Target, a NADAR family protein from Actinomycetes: MDTTETTETKAAATAQARSAGPADGPRSVAELTAAAARGERLKYVYFWGHQPPRGGGGVGASCFSQWWPSPFSVDGTVYATAEHWMMAGKARLFGDAEAEARAIAATHPKQAKDAGRSVRGFDDELWRRHRFDLVVEGSVHKFAQDPELCAYLLGTGDRVLVEASPLDRIWGIGLAADDEAAQDPARWRGLNLLGFALMEARQRLAETGQGAGAAGSAR

Starting binder, a 121-residue nanobody (VHH): QVQLVESGGGLVQPGGSLRLSCAASGFNFKIFVINWVRQPPGKGLEWVSGINPDGNSKTYADSVEGRFTIIRDNDKKMVYLQMTSLKTEDTAVYYCARYGGYDDVDGFVHEGQGTQVTVSS

Here is the predicted structure of the unmutated complex.
């Protein structure tokens, strides 16, 4: 009997419910810019896109994409990707049960995104107040429920995770990874909210012992 | 490790039927979306159909809707593509995959060898 999904779901719920403590590093462009200005050594992991690594088998930075095929369960509902989770959560925030159901049932994250675009009663101010925490919550579930993904996320240590999307100025930095400006947070054109949400999820999972518990089961 | 093994292809006349099978192992099959993608001779990849984990949402390319049915059996870790009213333009190598679904075949990675379907008189 495989209870890994149930155990990881409960660990993810515990991590998600934990009250906010101080972050163990920068969590905004402003904080990164200040750290860089002080001469602190910052190391970055850039990601964009959801294609698996060539040669198969391995998990790479593309697993950080909201479109990576990373199904996870929350309260009996399976979300096929983190995008499905985010769009269903958006629909739920605005009470649009039909859009929520379409997002959950989508066979591809693009269709889930389209369901999120159709949410009735959308209020941008309310969405801006809730979107970050929603993505943090989804990321905790996603990475807790797949041991290989969890190990990869925790293995990034204290590195700054950066969505190098030239097209996304909210969740990414609005720059490709090979742009020289991507190495300087003061020059970023986006908020990198996905990168920071992943770092917050990483911290929560490390503090619950999720990665250490898996690695240290031999204690 | 992760394996998706396609079978059931063959030579069939226009108007005929075939059922393709995809046997999965090495991953938690029941929570993944599964897709069928095909590669016609001398052409790029085309997405054919997708099915969500519960099997209650199925999507089809316009060119096959009404003729093809995607089905999954989570207990047996199988996905099927029931093809009817086959046309010569359905000739292709067919793959099942966890990646490269609806309007996103660029994410496709070969996890199996595929199965050849040839529709010819």
């Amino acid at each position: 009997m495989d209870t890994t999904e149930t155990t990881e779901t409960k660990a993810a719920a515990t991590a998600q419910a934990r009250s906010a403590g101080p972050a163990d590093g920068p969590r905004s462009v402003a904080e990164l810019t200040a750290a860089a200005a002080r001469g602190e050594r910052l190391k970055y992991v850039y990601f964009w896109g959801h294609q698996p690594p060539r040669g198969g088998g391995g998990v790479g930075a593309s697993c950080f994409s909201q479109w990576w095929p990373s199904p996870f369960s929350v309260d009996g509902t399976v979300y096929a990707t983190a995008e499905h989770w985010m769009m269903a959560g958006k629909a739920r925030l605005f009470g649009d049960a039909e859009a929520e159901a379409r997002a959950i049932a989508a066979t591809h994250p693009k269709q889930a995104k389209d369901a999120g675009r159709s949410v009735r009663g959308f209020d941008d101010e309310l969405w801006r107040r809730h979107r970050f925490d929603l993505v943090v919550e989804g990321s905790v579930h996603k990475f807790a429920q797949d041991p290989e993904l969890c190990a990869y996320l925790l293995g990034t240590g204290d590195r700054v995770l950066v969505e190098a999307s030239p097209l996304d100025r909210i969740w990414g930095i609005g720059l490709a990874a090979d742009d020289e400006a991507a190495q300087d947070p003061a020059r970023w054109r986006g908020l990198n909210l996905l990168g920071f949400a992943l770092m917050e999820a990483r911290q929560r999972l490390a503090e619950t012992g999720q990665g250490a518990g898996a690695a240290g089961s031999a204690r | 490790q992760v394996q998706l093994v396609e079978s059931g292809g063959g030579l069939v006349q226009p108007g005929g039927s075939l059922r393709l099978s995809c046997a999965a192992s090495g991953f938690n099959f029941k929570i993944f979306v599964i897709n069928w993608v095909r590669q016609p001779p001398g052409k790029g990849l085309e997405w054919v159909s997708g099915i969500n984990p519960d099997g209650n949402s199925k999507t089809y390319a316009d060119s096959v809707e009404g003729r093809f049915t995607i089905i999954r059996d989570n207990d047996k870790k199988m996905v099927y593509l029931q093809m009817t009213s086959l046309k010569t333009e359905d000739t292709a190598v067919y793959y099942c995959a966890r990646y490269g679904g609806y309007d996103d075949v660029d994410g496709f990675v070969h996890e199996g060898q595929g199965t050849q379907v040839t529709v010819s008189s």

The site on the target consists largely of loops, including H50 to P52, W68 to P71 and A106 to H108, bordered by strand residues such as V78 and helical residues such as A105. Numbering is sequential along each chain and follows no antibody scheme. None of these binders has been made or assayed, and all structures and binding effects are computed. Each trial is compared with the parent sequence, meaning the best design up to that point.

Trial 1, G50->Q + P53->F, is predicted to bind far worse. Binder G50 and P53 only graze target T107 and V78, respectively, and the variant cannot be placed reliably on the target. The larger side chains may not fit, although neither is tested alone.

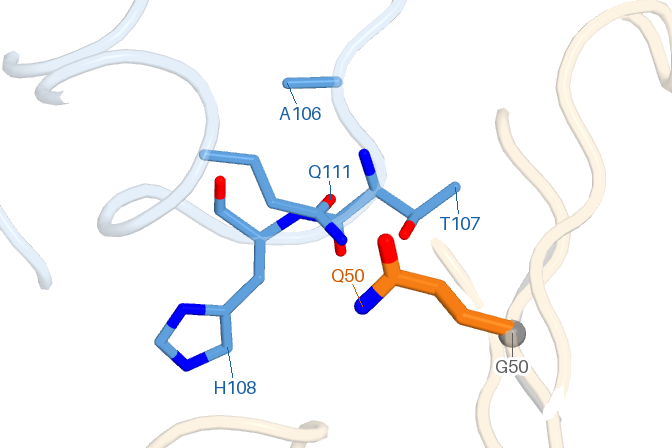
G50->Q is overlaid on the parent pose near target A106, T107, H108 and Q111, with the old side chain gray, the new one orange and target residues blue. Dashes in these pictures mark polar contacts in a single prediction; only those that persist from model to model count as bonds in the text.

In trial 2, I31->F + G101->N, predicted binding is much weaker. Binder I31 rests against target P71 and V78, while G101 lies at the edge of target H108. No dependable pose emerges for the variant, so its contacts cannot show which substitution is responsible.

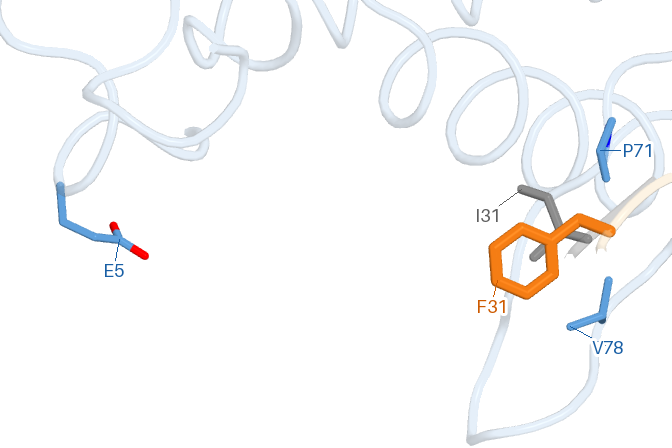
I31->F is shown with target P71 and V78.

Trial 3 makes I31->M alone and is predicted to bind far better. Methionine keeps the packing on target P71 and V78 and extends it to the strand residues F72 and S73. Binder P53 also settles against target V78. A long, flexible, nonpolar side chain probably follows this surface more closely than branched isoleucine can. This variant becomes the parent sequence.

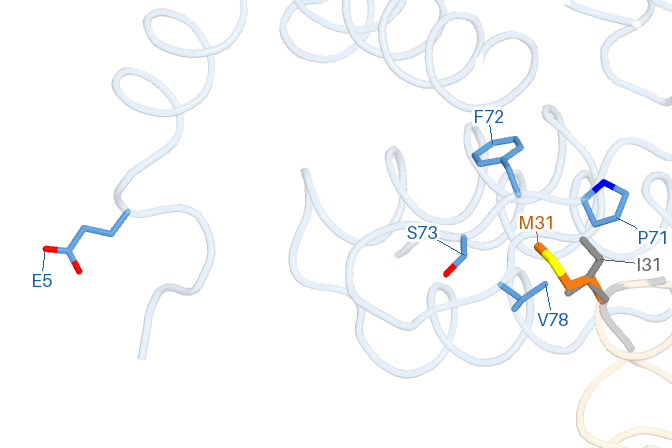
I31->M is shown with target P71, F72, S73 and V78.

With V33->I + V109->A, trial 4 gives stronger predicted binding. Binder I33 retains valine's contact with target T107 and also reaches A80, while the smaller A109 still meets target P52. The added nonpolar contact is a plausible cause, but the effects of the substitutions are not separated. Both are carried forward.

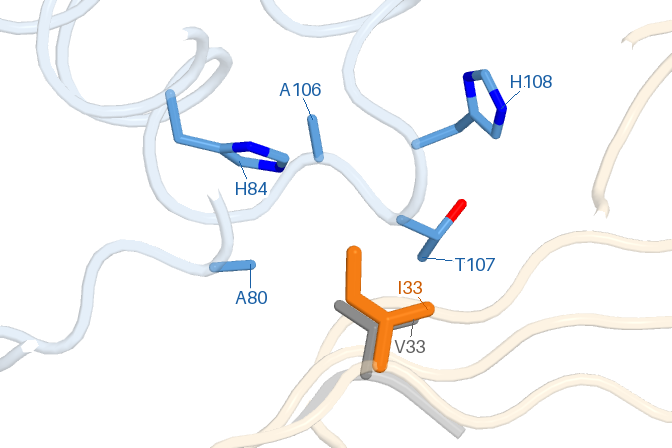
V33->I is shown with target A80, H84, T107 and H108.

Trial 5, K30->R, leaves predicted binding essentially unchanged. Neither basic side chain makes lasting contact with the target. A hydrogen bond appears between the backbone of binder G101 and target H108 without evident benefit, and the parent sequence keeps K30.

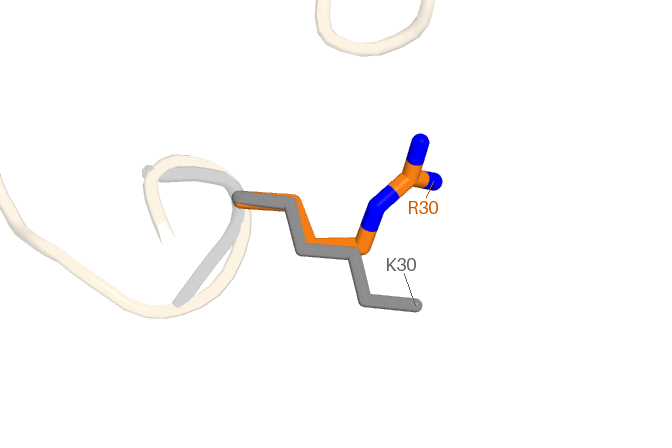
K30->R is shown with no target residue near enough to draw.

Trial 6 combines M31->Q + Y102->S and is predicted to bind much worse. Binder Q31 contacts target P71 and V78 but not F72 or S73, suggesting that a polar amide is a poor stand-in for methionine's thioether. Binder S102 exchanges tyrosine's packing on target H108 and Q111 for a backbone hydrogen bond to H108, a bond that binder G101 also gains. Meanwhile, binder D104 loses its hold on target H108, and binder P53 its packing on target V78. Neither substitution is kept.

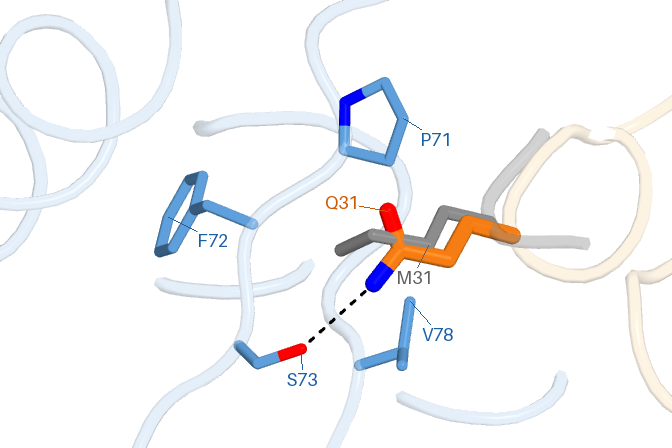
M31->Q is shown with target P71, F72, S73 and V78.

In trial 7, G100->E makes predicted binding far weaker. Binder G100 lightly touches target H108, and the glutamate variant has no reliable pose. This position may lack room for a charged side chain, or may need a backbone conformation that glycine adopts most easily.

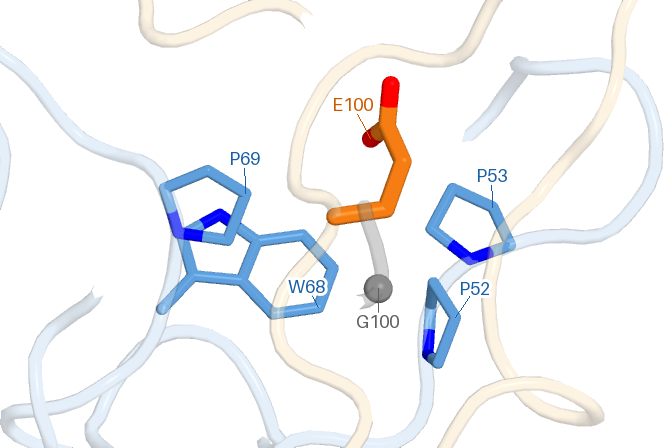
G100->E is overlaid on the parent pose near target P52, P53, W68 and P69.

Trial 8, G101->L, is predicted to bind far worse. Leucine only brushes target H50 and H108, adding little to glycine's marginal contact with H108. Nearby, binder D104 loses its hydrogen bonds to these histidines and its packing on H108. The added bulk seems to disturb the loop that presents the aspartate.

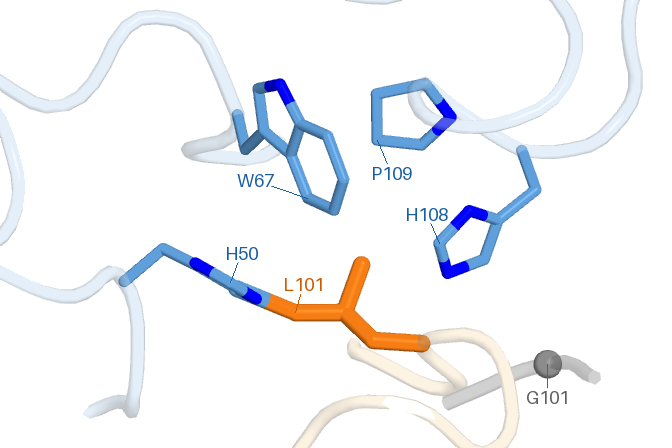
G101->L is shown with target H50, W67, H108 and P109.

For trial 9, I33->F + G107->K, predicted binding is much weaker. In the parent sequence, I33 sits against target A80 and T107, and G107 skims target H50 and P52. The variant finds no convincing placement, so crowding by either new side chain is only a possible explanation.

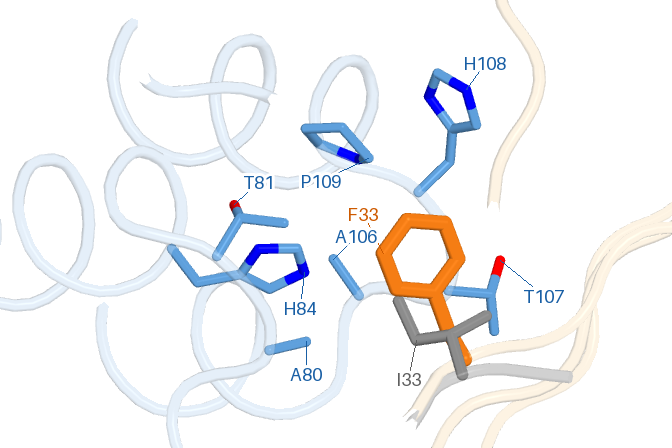
I33->F is shown with target A80, H84, T107 and H108.

Trial 10, D104->G + D106->E, is predicted to bind worse. Glycine gives up the hydrogen bonds and packing that binder D104 makes with target H50 and H108. Binder E106, like the aspartate it replaces, has only glancing contacts around target Q51. Removing a carboxylate suited to accepting hydrogen bonds from histidine is the likelier cause, though it is not isolated. The parent sequence stands.

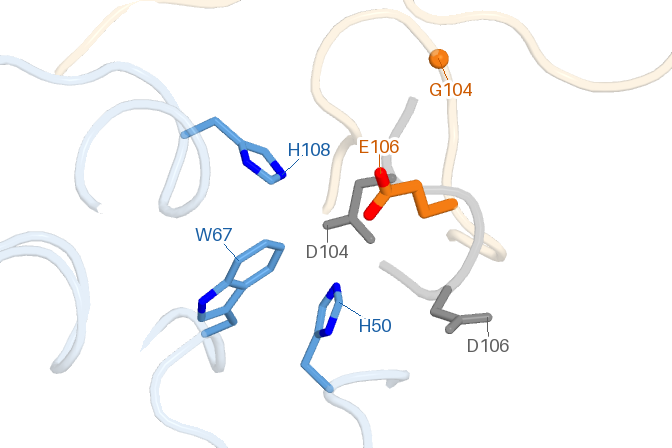
D104->G + D106->E is shown near target H50, W67 and H108, with the old binder overlaid on the new pose.

Trial 11 introduces M31->L + Y102->R, and predicted binding is far weaker. Leucine contacts target P71 and V78 without reaching F72 or S73, and binder P53 again loses its packing on V78. Arginine makes no persistent contact where tyrosine lay against target H108 and Q111. Hydrophobicity alone apparently does not reproduce methionine's fit, but the missing aromatic ring could also account for the decline.

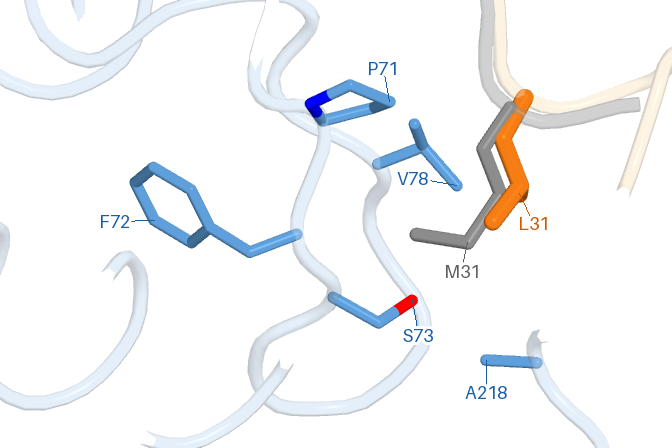
M31->L is shown with target P71, F72, S73 and V78.

Trial 12, P53->S + N56->S, is predicted to bind better. Binder S53 touches target V78 more lightly than proline does, and S56 just reaches target A105, whereas asparagine has no stable contact. These small shifts do not explain the gain. Both serines enter the parent sequence.

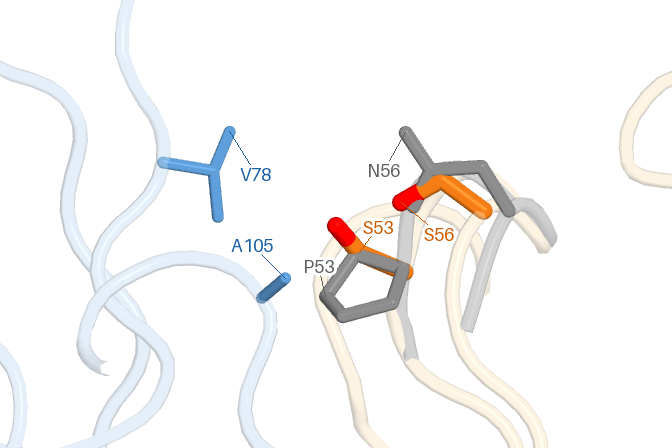
P53->S + N56->S is shown with target V78 and A105.

In trial 13, I33->H + G100->H, the variant is predicted to bind much worse. Binder I33 packs against target A80 and T107, and the G100 backbone now forms a hydrogen bond to target H108. With the histidines, no trustworthy pose is obtained. A bulky, polar ring could be hard to accommodate at either position.

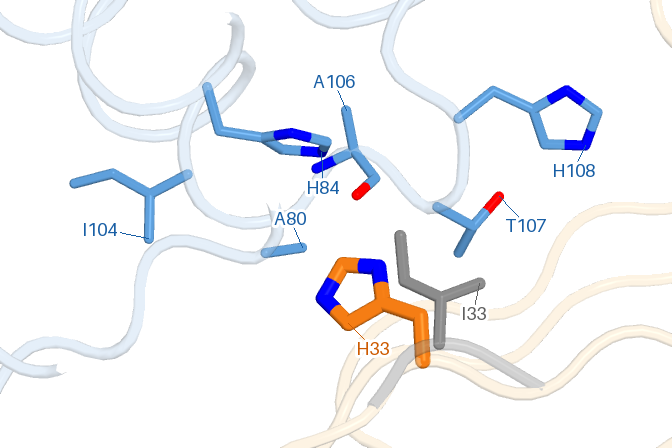
I33->H is shown with target A80, H84, T107 and H108.

Trial 14, F32->Y + I33->V, is predicted to bind about as well as the parent sequence. Binder Y32 covers target P69 and P71 as phenylalanine does. Binder V33 keeps target T107 but loses A80, while binder Y102 regains packing on target Q111, which has lapsed in the parent sequence. The changes may each be minor or may offset one another, and neither substitution is adopted.

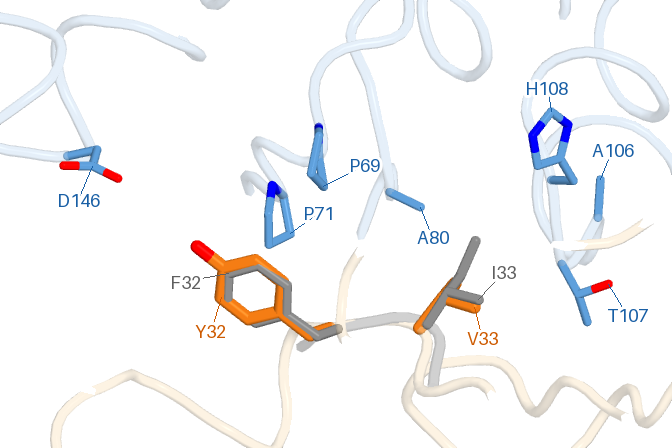
F32->Y + I33->V is shown with target P69, P71, A80 and T107.

With S57->Y in trial 15, predicted binding is weaker. Tyrosine still lies against target A105 but lacks serine's hydrogen bond to that residue's backbone. The short side chain probably holds its hydroxyl at a distance that the long aromatic one cannot match, and binder S57 is retained.

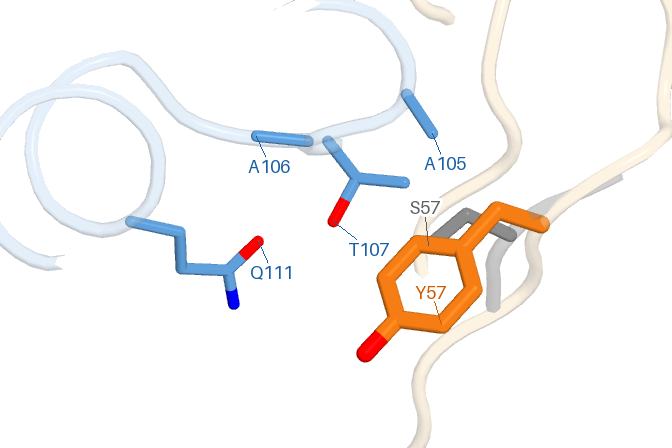
S57->Y is shown with target A105, A106, T107 and Q111.

Trial 16, I51->V + Y99->K, is predicted to bind far worse. Binder position 51 stays at the margin of target T107. Binder K99 meets target P52, W68 and P69 just as tyrosine does, while binder D104 loses its packing on target H108. The contacts explain little of so large a drop, though an aromatic ring plausibly suits proline and tryptophan better than a charged chain. Neither substitution is kept.

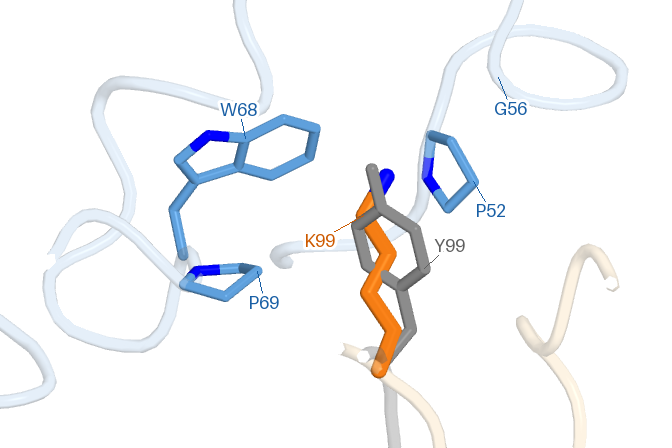
Y99->K is shown with target P52, G56, W68 and P69.

The best design overall is the variant from trial 12: QVQLVESGGGLVQPGGSLRLSCAASGFNFKMFIINWVRQPPGKGLEWVSGINSDGSSKTYADSVEGRFTIIRDNDKKMVYLQMTSLKTEDTAVYYCARYGGYDDVDGFAHEGQGTQVTVSS

It carries I31->M + V33->I + P53->S + N56->S + V109->A, has a confidently modelled interface, and is predicted to bind far better than the starting nanobody.

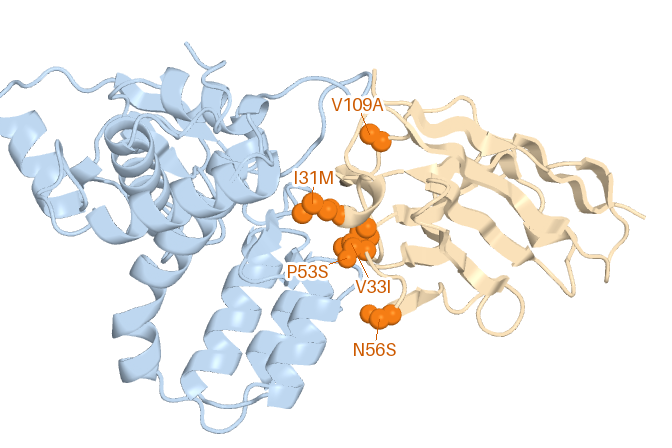
The whole final complex is shown with the target pale blue, the binder pale orange and side chains that differ from the start as orange spheres.

Against this target, the predictions favor closely fitted nonpolar packing alongside short polar side chains. The clearest preference is for flexible, unbranched methionine at binder position 31, lying across target P71, F72 and V78. Position 32 accepts phenylalanine or tyrosine over target P69 and P71, and position 33 takes isoleucine or valine against target T107, with isoleucine also reaching A80. Aromatic Y99 suits target P52, W68 and P69, and alanine at binder position 109 is enough to contact P52. The favored polar contacts are hydrogen bonds from binder N52 and S57 to the backbone of target A105, from binder T59 to target T107, from the binder G100 backbone to target H108, and from binder D104 to target H50 and H108, although N52 and T59 are never varied. Serines at binder positions 53 and 56 are favored as a pair.

The predictions argue against replacing binder G100 or G101 with larger residues, putting a bulky ring at position 57, and disrupting the contacts of D104. Rings at position 33 and removal of Y99 or Y102 also accompany much weaker predicted binding, but that evidence comes only from paired substitutions.